# Refining an antibody against a stress responsive A/B barrel protein

An arginine near the start of a helix marked this site on a stress responsive A/B barrel domain-containing protein. Around it lay a mostly helical surface of mixed charge, facing an antibody Fv. All structures and binding effects described here were computed, and none was checked by experiment.

Target sequence: MITHIVFFKLMDRSSRNIEKARDVLLSMSGKIPQLRHLEVGVDVLRSERSYDLALVTKFDSLEDLQAYQAHPVHVDVTKYIASVIESAVAVDYESEI

Starting design: VH: QVQLLESGAVLARPGTSVKISCKASGFTFTPRGMHWVKQRPGQGLEWIGGNDPDSDEPMYDPKFQGRVTITADTSTSTVFMELSSLRSEDTAVYYCARERRQSFQYWGQGTLVTVSS VL: DIQMTQSPSSLSASVGDRVTITCKASQDILLGLSWYQQKPEKAPKSLIYYGFLLRDGVPSRFSGSGSGTDYTLTISSLQPEDFATYYCLQSNSPPYTFGGGTKVEIK

Backbone model:
Amino acid sequence: MITHIVFFKLMDRSSRNIEKARDVLLSMSGKIPQLRHLEVGVDVLRSERSYDLALVTKFDSLEDLQAYQAHPVHVDVTKYIASVIESAVAVDYESEI
Amino acid sequence: QVQLLESGAVLARPGTSVKISCKASGFTFTPRGMHWVKQRPGQGLEWIGGNDPDSDEPMYDPKFQGRVTITADTSTSTVFMELSSLRSEDTAVYYCARERRQSFQYWGQGTLVTVSS
Amino acid sequence: DIQMTQSPSSLSASVGDRVTITCKASQDILLGLSWYQQKPEKAPKSLIYYGFLLRDGVPSRFSGSGSGTDYTLTISSLQPEDFATYYCLQSNSPPYTFGGGTKVEIK
Repeated sequence: MITHIVFFKLMDRSSRNIEKARDVLLSMSGKIPQLRHLEVGVDVLRSERSYDLALVTKFDSLEDLQAYQAHPVHVDVTKYIASVIESAVAVDYESEI
Repeated sequence: QVQLLESGAVLARPGTSVKISCKASGFTFTPRGMHWVKQRPGQGLEWIGGNDPDSDEPMYDPKFQGRVTITADTSTSTVFMELSSLRSEDTAVYYCARERRQSFQYWGQGTLVTVSS
Repeated sequence: DIQMTQSPSSLSASVGDRVTITCKASQDILLGLSWYQQKPEKAPKSLIYYGFLLRDGVPSRFSGSGSGTDYTLTISSLQPEDFATYYCLQSNSPPYTFGGGTKVEIK
């Protein structure tokens, strides 16, 4: 199993814009067959090194992760997210079966 | 359940002022996210002003700047709109609305203001 | 100020027809677009927010699409209760601006 984690930092870090980005990311729920797990968390610590949102997703394989990334629903969501983020960082790792 | 209840219809003369109210219930009231919308008879919707969800200060459409004042009384969960120097084109239904997620999710029933000599 | 161009201003349709209504913003509104239905002598009803997210209790025949400057409301199979006037609203940047409205009438 592959775990795909992305942290996002928004250009405008207001609670309103963070909530909107969270809602848009969560809109993928139930719409992408390869997406085994979807979690979107809002940072609660707000420290100097904190990002604003965490996306945690799980897939059966790297092939399924690539299918997710190419899915029209994901493409539309990332078009919006790309327009509002300052930066994003990602980690992809193998998880136990 | 969320409800917005507006004050009753008003008949006013040109050059006077009107103050209408919107009483909120079913949520923890603040003026944040409260807006006013105008609709002339047979016409479309027109934003007058209000507080976005992140601001205690109301904003106004420039067309109404200087003639409109939006205030609130948190102890009575009520938002007010006062429109001064009334003209015949101010004859309209005035709606209060609550903004959530960049949309007006809840609306009052509308207050008809009639301006006539 | 952001101008919203809504089209058509009116249309005639039959029950069961697919209806599309468009709003074009004069600049990017970043999914800050919502759709409303209004029946005569009634307050508007919220249908869609963030350009495409359906309000709870709104029938699934309503859908929103688009991004940036171009947004569409679709009614997949028009029902008798859907004859109304529809408005878009941009609330990304003040002053908030409505489209001019689309009156959907029975053919």

Numbering is sequential along each chain. Antibody residues are marked VH or VL, and the baseline means the best design so far.

Initially, the target's Arg16 formed a salt bridge with VH Glu99 and a hydrogen bond with VL Tyr96.

## 1. VH 54 and VL 32

For VH aspartate 54 to glutamine with VL glycine 32 to tyrosine, the prediction was much weaker binding. The aspartate had grazed target Ser14 and Arg16, and the glycine target Lys20. The variant had no reliable pose, so its contacts could not explain the loss.

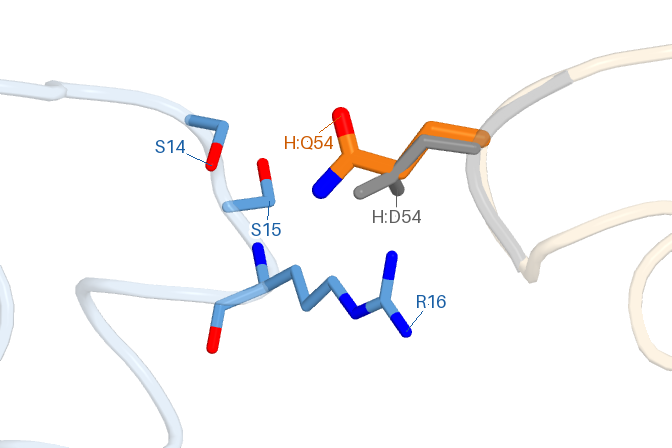
VH aspartate 54 to glutamine, overlaid on the earlier pose near target Ser14, Ser15 and Arg16, with the old side chain gray, the new orange and the target blue. Each close-up shows one of several predicted models, with close polar atoms joined by dashes; only those that persist from model to model count as bonds in the text.

## 2. VL 50 and VL 91

Following VL tyrosine 50 to glutamine and VL serine 91 to tyrosine, the antibody was expected to bind far less tightly. The original tyrosine had rested against target Lys20 and Asp23, while the serine brushed Arg16. Losing one ring or accommodating another may have been costly, but no dependable complex emerged.

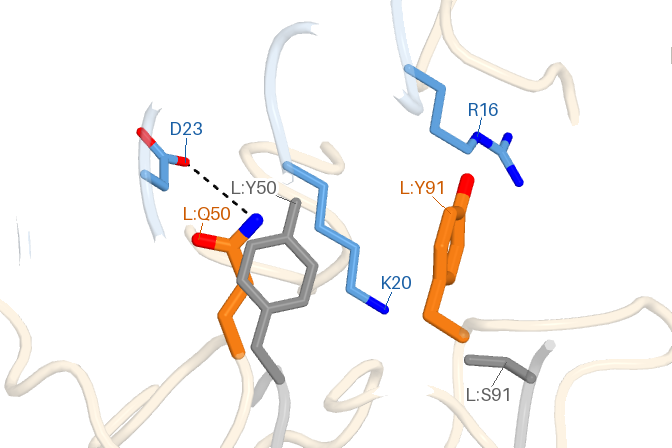
VL tyrosine 50 to glutamine and serine 91 to tyrosine, with target Arg16, Lys20 and Asp23.

## 3. VH 101

When VH arginine 101 to lysine was modeled, the complex was stabilized. This CDR-H3 position kept its salt bridges to target Glu19 and Asp23 but lost its packing against Asp23. Lysine's smaller charged tip perhaps fitted the acidic pair more comfortably. The variant became the baseline.

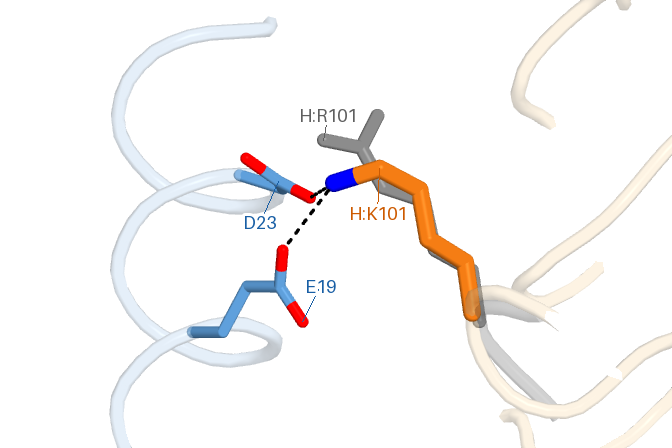
VH arginine 101 to lysine, with target Glu19 and Asp23.

## 4. VL 30 and VL 50

As for VL leucine 30 to tryptophan with VL tyrosine 50 to phenylalanine, predicted binding was much looser. The leucine's backbone had hydrogen-bonded to target Lys20, which the tyrosine also touched. With the new pose uncertain, the added bulk and the missing hydroxyl could not be judged separately.

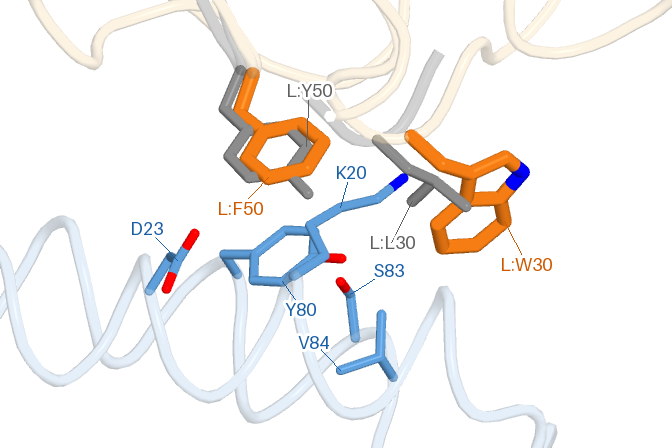
VL leucine 30 to tryptophan and tyrosine 50 to phenylalanine, with target Lys20, Asp23, Tyr80, Ser83 and Val84.

## 5. VL 32

The computed verdict on VL glycine 32 to arginine was a steep fall in binding. No convincing pose was found. The glycine had sat just within reach of target Lys20, where a long, positive side chain could bring both crowding and repulsion.

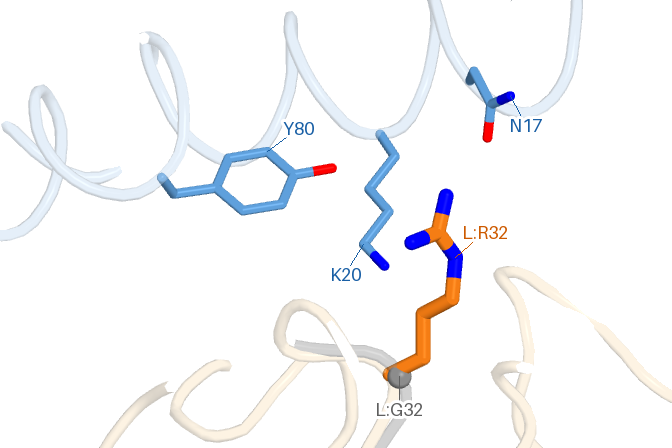
VL glycine 32 to arginine, overlaid on the earlier pose near target Asn17, Lys20 and Tyr80.

## 6. VH 54 and VL 31

After VH aspartate 54 to glycine and VL leucine 31 to methionine, predicted binding was far weaker. The aspartate had skimmed target Arg16, and the leucine had leaned on target Tyr80. The variant could not be placed reliably, leaving each replacement's share unclear.

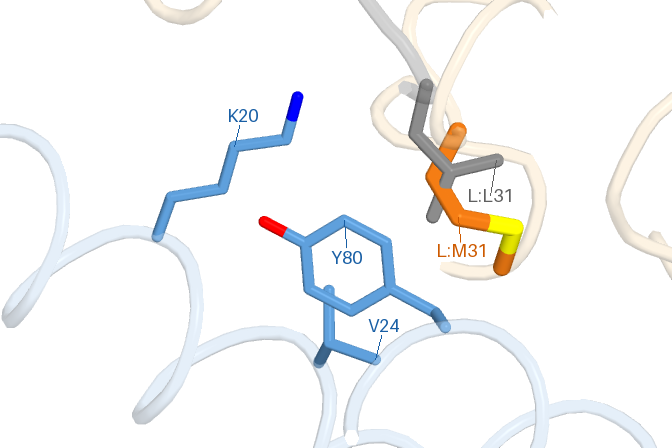
VL leucine 31 to methionine, with target Lys20, Val24 and Tyr80.

## 7. VL 31

Modeling VL leucine 31 to methionine alone greatly destabilized the complex. Methionine still met target Tyr80, and VL Leu53 gained contacts with target Asp23 and Ser27. The contacts did not explain the loss, though leucine's branched shape may have fitted better.

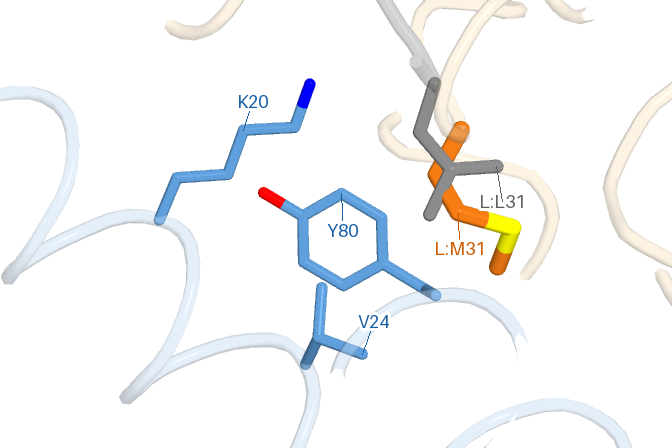
VL leucine 31 to methionine, beside target Lys20, Val24 and Tyr80.

## 8. VL 52

With VL phenylalanine 52 to glutamine, the antibody was predicted to bind more loosely. The ring had covered target Val24 and Ser27. Glutamine gave up Val24 and hydrogen-bonded to Ser27, with a backbone hydrogen bond to target Lys31. Elsewhere, VL Leu31 reached Val24 and VL Ser67 bonded to target Asp76. Polar bonds must compete with water, and these apparently did not repay the lost aromatic packing.

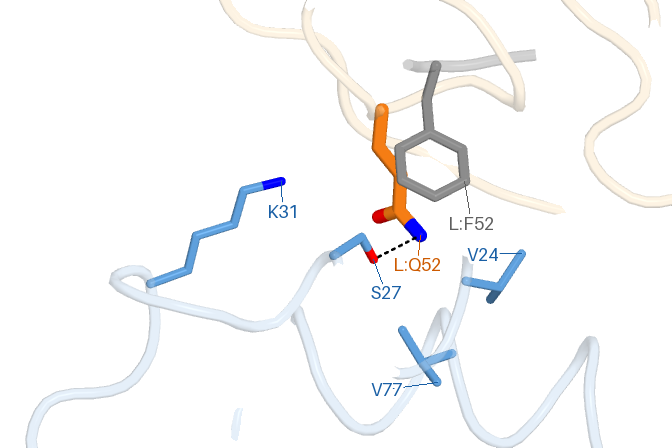
VL phenylalanine 52 to glutamine, with target Val24, Ser27, Lys31 and Val77.

## 9. VL 32

For VL glycine 32 to tryptophan, computed binding was sharply down. The pose was again unresolved. Tryptophan is uncharged, so its resemblance in outcome to arginine suggested limited room beside target Lys20, or a backbone shape that needed glycine.

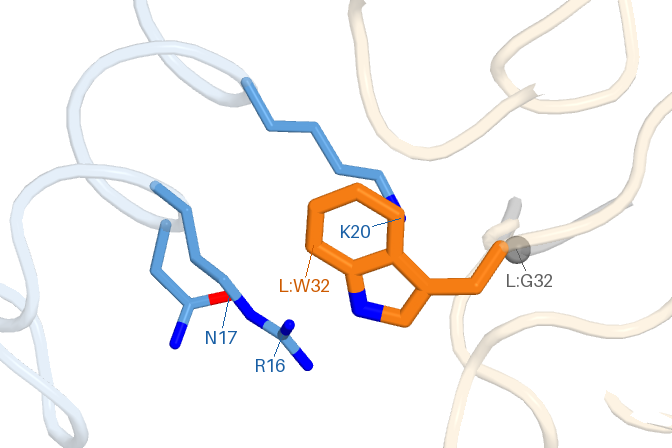
VL glycine 32 to tryptophan, with target Arg16, Asn17 and Lys20.

## 10. VL 31

Following VL leucine 31 to isoleucine, the antibody was expected to bind much less tightly. Isoleucine kept target Tyr80 and added Lys20, while VL Phe52 and Leu53 also gained contacts. As with methionine, extra contacts did not account for the outcome. Branching closer to the backbone may have disturbed CDR-L1.

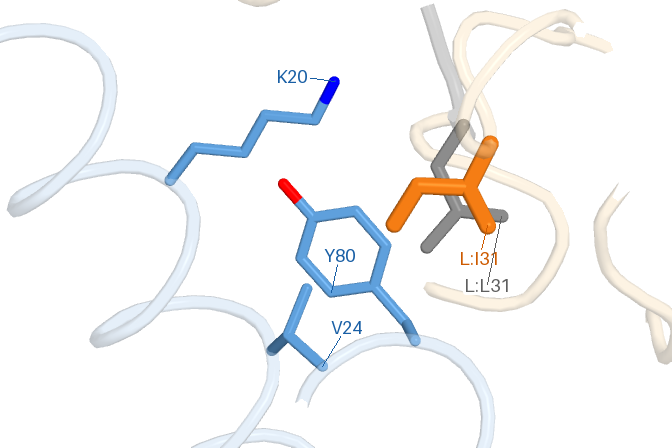
VL leucine 31 to isoleucine, with target Lys20, Val24 and Tyr80.

## 11. VL 31 and VL 53

When VL leucine 31 to aspartate and VL leucine 53 to valine were modeled, the complex was strongly destabilized. No trustworthy pose remained. VL Leu53 had only brushed target Asp23 and Ser27. Putting a charge where VL Leu31 met target Tyr80 was a plausible cause, but was not isolated.

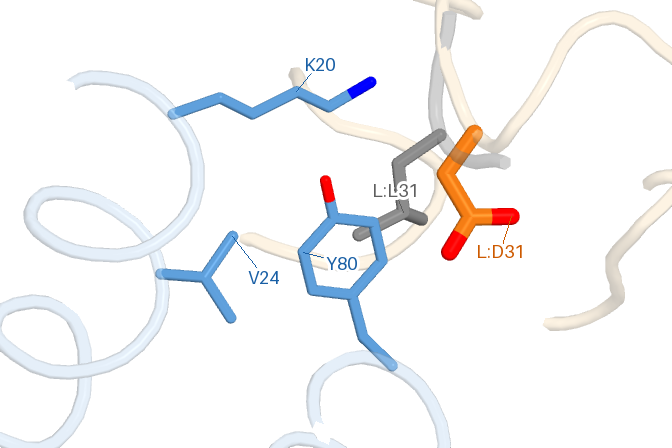
VL leucine 31 to aspartate, with target Lys20, Val24 and Tyr80.

## 12. VH 54

As for VH aspartate 54 to glycine alone, predicted binding was looser. A marginal contact with target Arg16 gave way to no consistent contact. Aspartate may have attracted the arginine from a distance, or kept CDR-H2 less flexible.

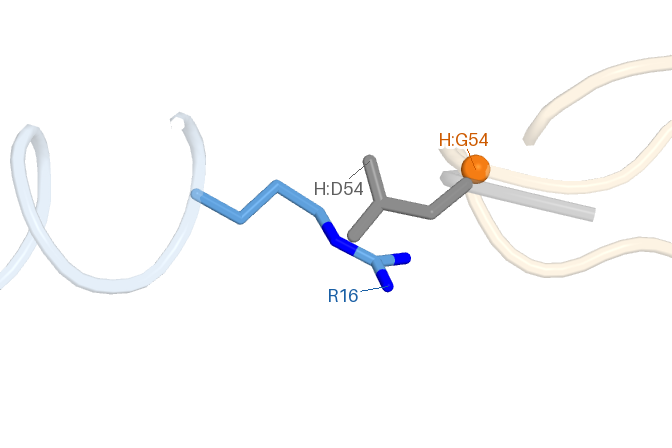
VH aspartate 54 to glycine, with target Arg16.

## 13. VH 53

The prediction for VH proline 53 to glutamate was stronger binding. Proline had lain against target Arg16, whereas glutamate sat near target Glu19, normally an unfavorable pairing. However, VH Arg100 gained a salt bridge to Glu19, so the benefit may have come indirectly from rearranged loops. This variant became the baseline.

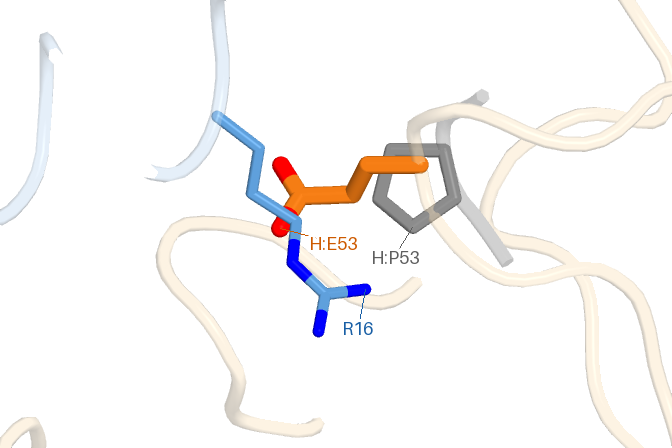
VH proline 53 to glutamate, with target Arg16.

## 14. VH 53

After VH glutamate 53 to tryptophan, the antibody was expected to bind less tightly. The like-charge pairing with target Glu19 disappeared, but the ring hardly reached Arg16. VH Glu99 and Gln102 gained contacts with Arg16, while VH Arg100 lost its bridge to Glu19, which possibly outweighed them.

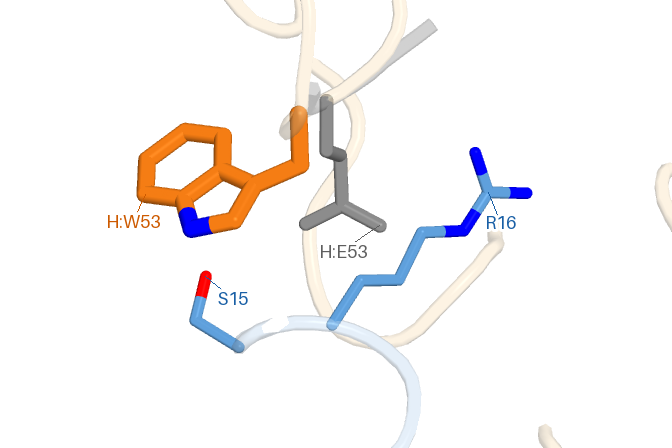
VH glutamate 53 to tryptophan, with target Ser15 and Arg16.

## 15. VH 53 and VL 50

Modeling VH glutamate 53 to aspartate with VL tyrosine 50 to glutamate greatly destabilized the complex. The aspartate formed a salt bridge with target Arg16, but VH Asp54 lost its packing there and VH Arg100 lost its bridge to target Glu19. VL Glu50 still touched target Lys20 and Asp23, now setting acid beside acid. That repulsion may have contributed.

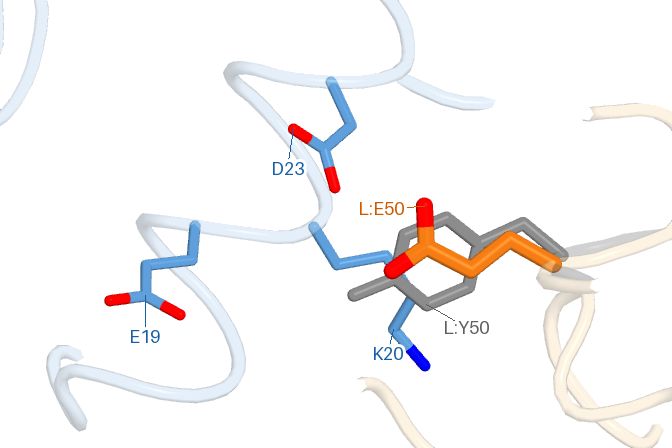
VL tyrosine 50 to glutamate, with target Glu19, Lys20 and Asp23.

## 16. VH 102 and VL 30

With VH glutamine 102 to phenylalanine and VL leucine 30 to tyrosine, predicted binding was tighter. Phenylalanine traded a hydrogen bond to target Lys20 for packing along Arg16, Asn17 and Lys20, whose long basic side chains offer nonpolar surface. Tyrosine kept the backbone bond to Lys20 and reached target Ser83 and Val84.

VH Asp54 also engaged target Ser15, and Arg16's salt bridge shifted from VH Asp52 to VH Glu99. Neither ring could be credited alone, and both were carried forward.

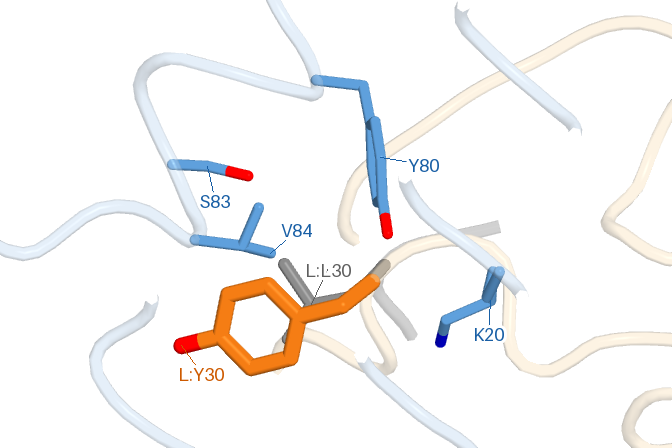
VL leucine 30 to tyrosine, with target Lys20, Tyr80, Ser83 and Val84.

## The resulting design

The best design combined VH Glu53, Lys101 and Phe102 with VL Tyr30. It was predicted to bind far better than the start, with a confidently modeled interface.

Final sequence: VH: QVQLLESGAVLARPGTSVKISCKASGFTFTPRGMHWVKQRPGQGLEWIGGNDEDSDEPMYDPKFQGRVTITADTSTSTVFMELSSLRSEDTAVYYCARERKFSFQYWGQGTLVTVSS VL: DIQMTQSPSSLSASVGDRVTITCKASQDIYLGLSWYQQKPEKAPKSLIYYGFLLRDGVPSRFSGSGSGTDYTLTISSLQPEDFATYYCLQSNSPPYTFGGGTKVEIK

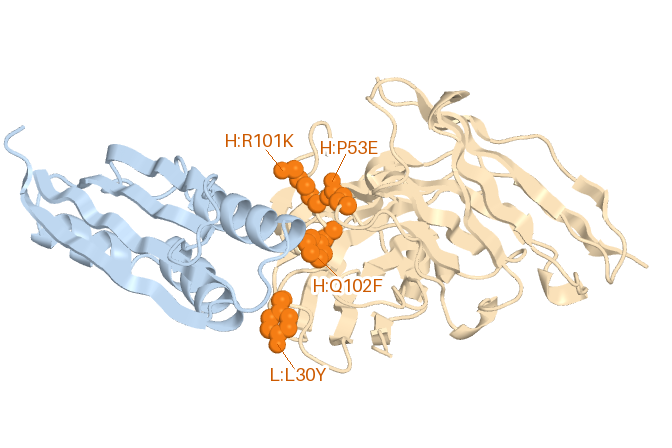
The final complex, with the target pale blue, the antibody pale orange and the changed side chains as orange spheres.

## What the target wanted

The predictions favored surrounding target Arg16 with acidic and hydrogen-bonding partners, including VH Asp54, VH Glu99 and VL Tyr96. Target Glu19 and Asp23 were best met by lysine at VH 101. Glutamate was preferred at VH 53, for uncertain reasons, since the VH Arg100 bridge was not among the final contacts.

Aromatic side chains supplied much of the packing: VH Phe102 along target Arg16 and Lys20, VL Tyr50 against Lys20 and Asp23, VL Phe52 over Val24 and Ser27, and VL Tyr30 at Ser83 and Val84. Target Tyr80 favored leucine at VL 31 over even its close relatives.

The models argued against bulk at VL 32, glycine at VH 54 and glutamine at VL 52. Every variant altering VL Tyr50 also fared badly, though each carried a second replacement. Additional contacts alone were a poor guide to predicted binding.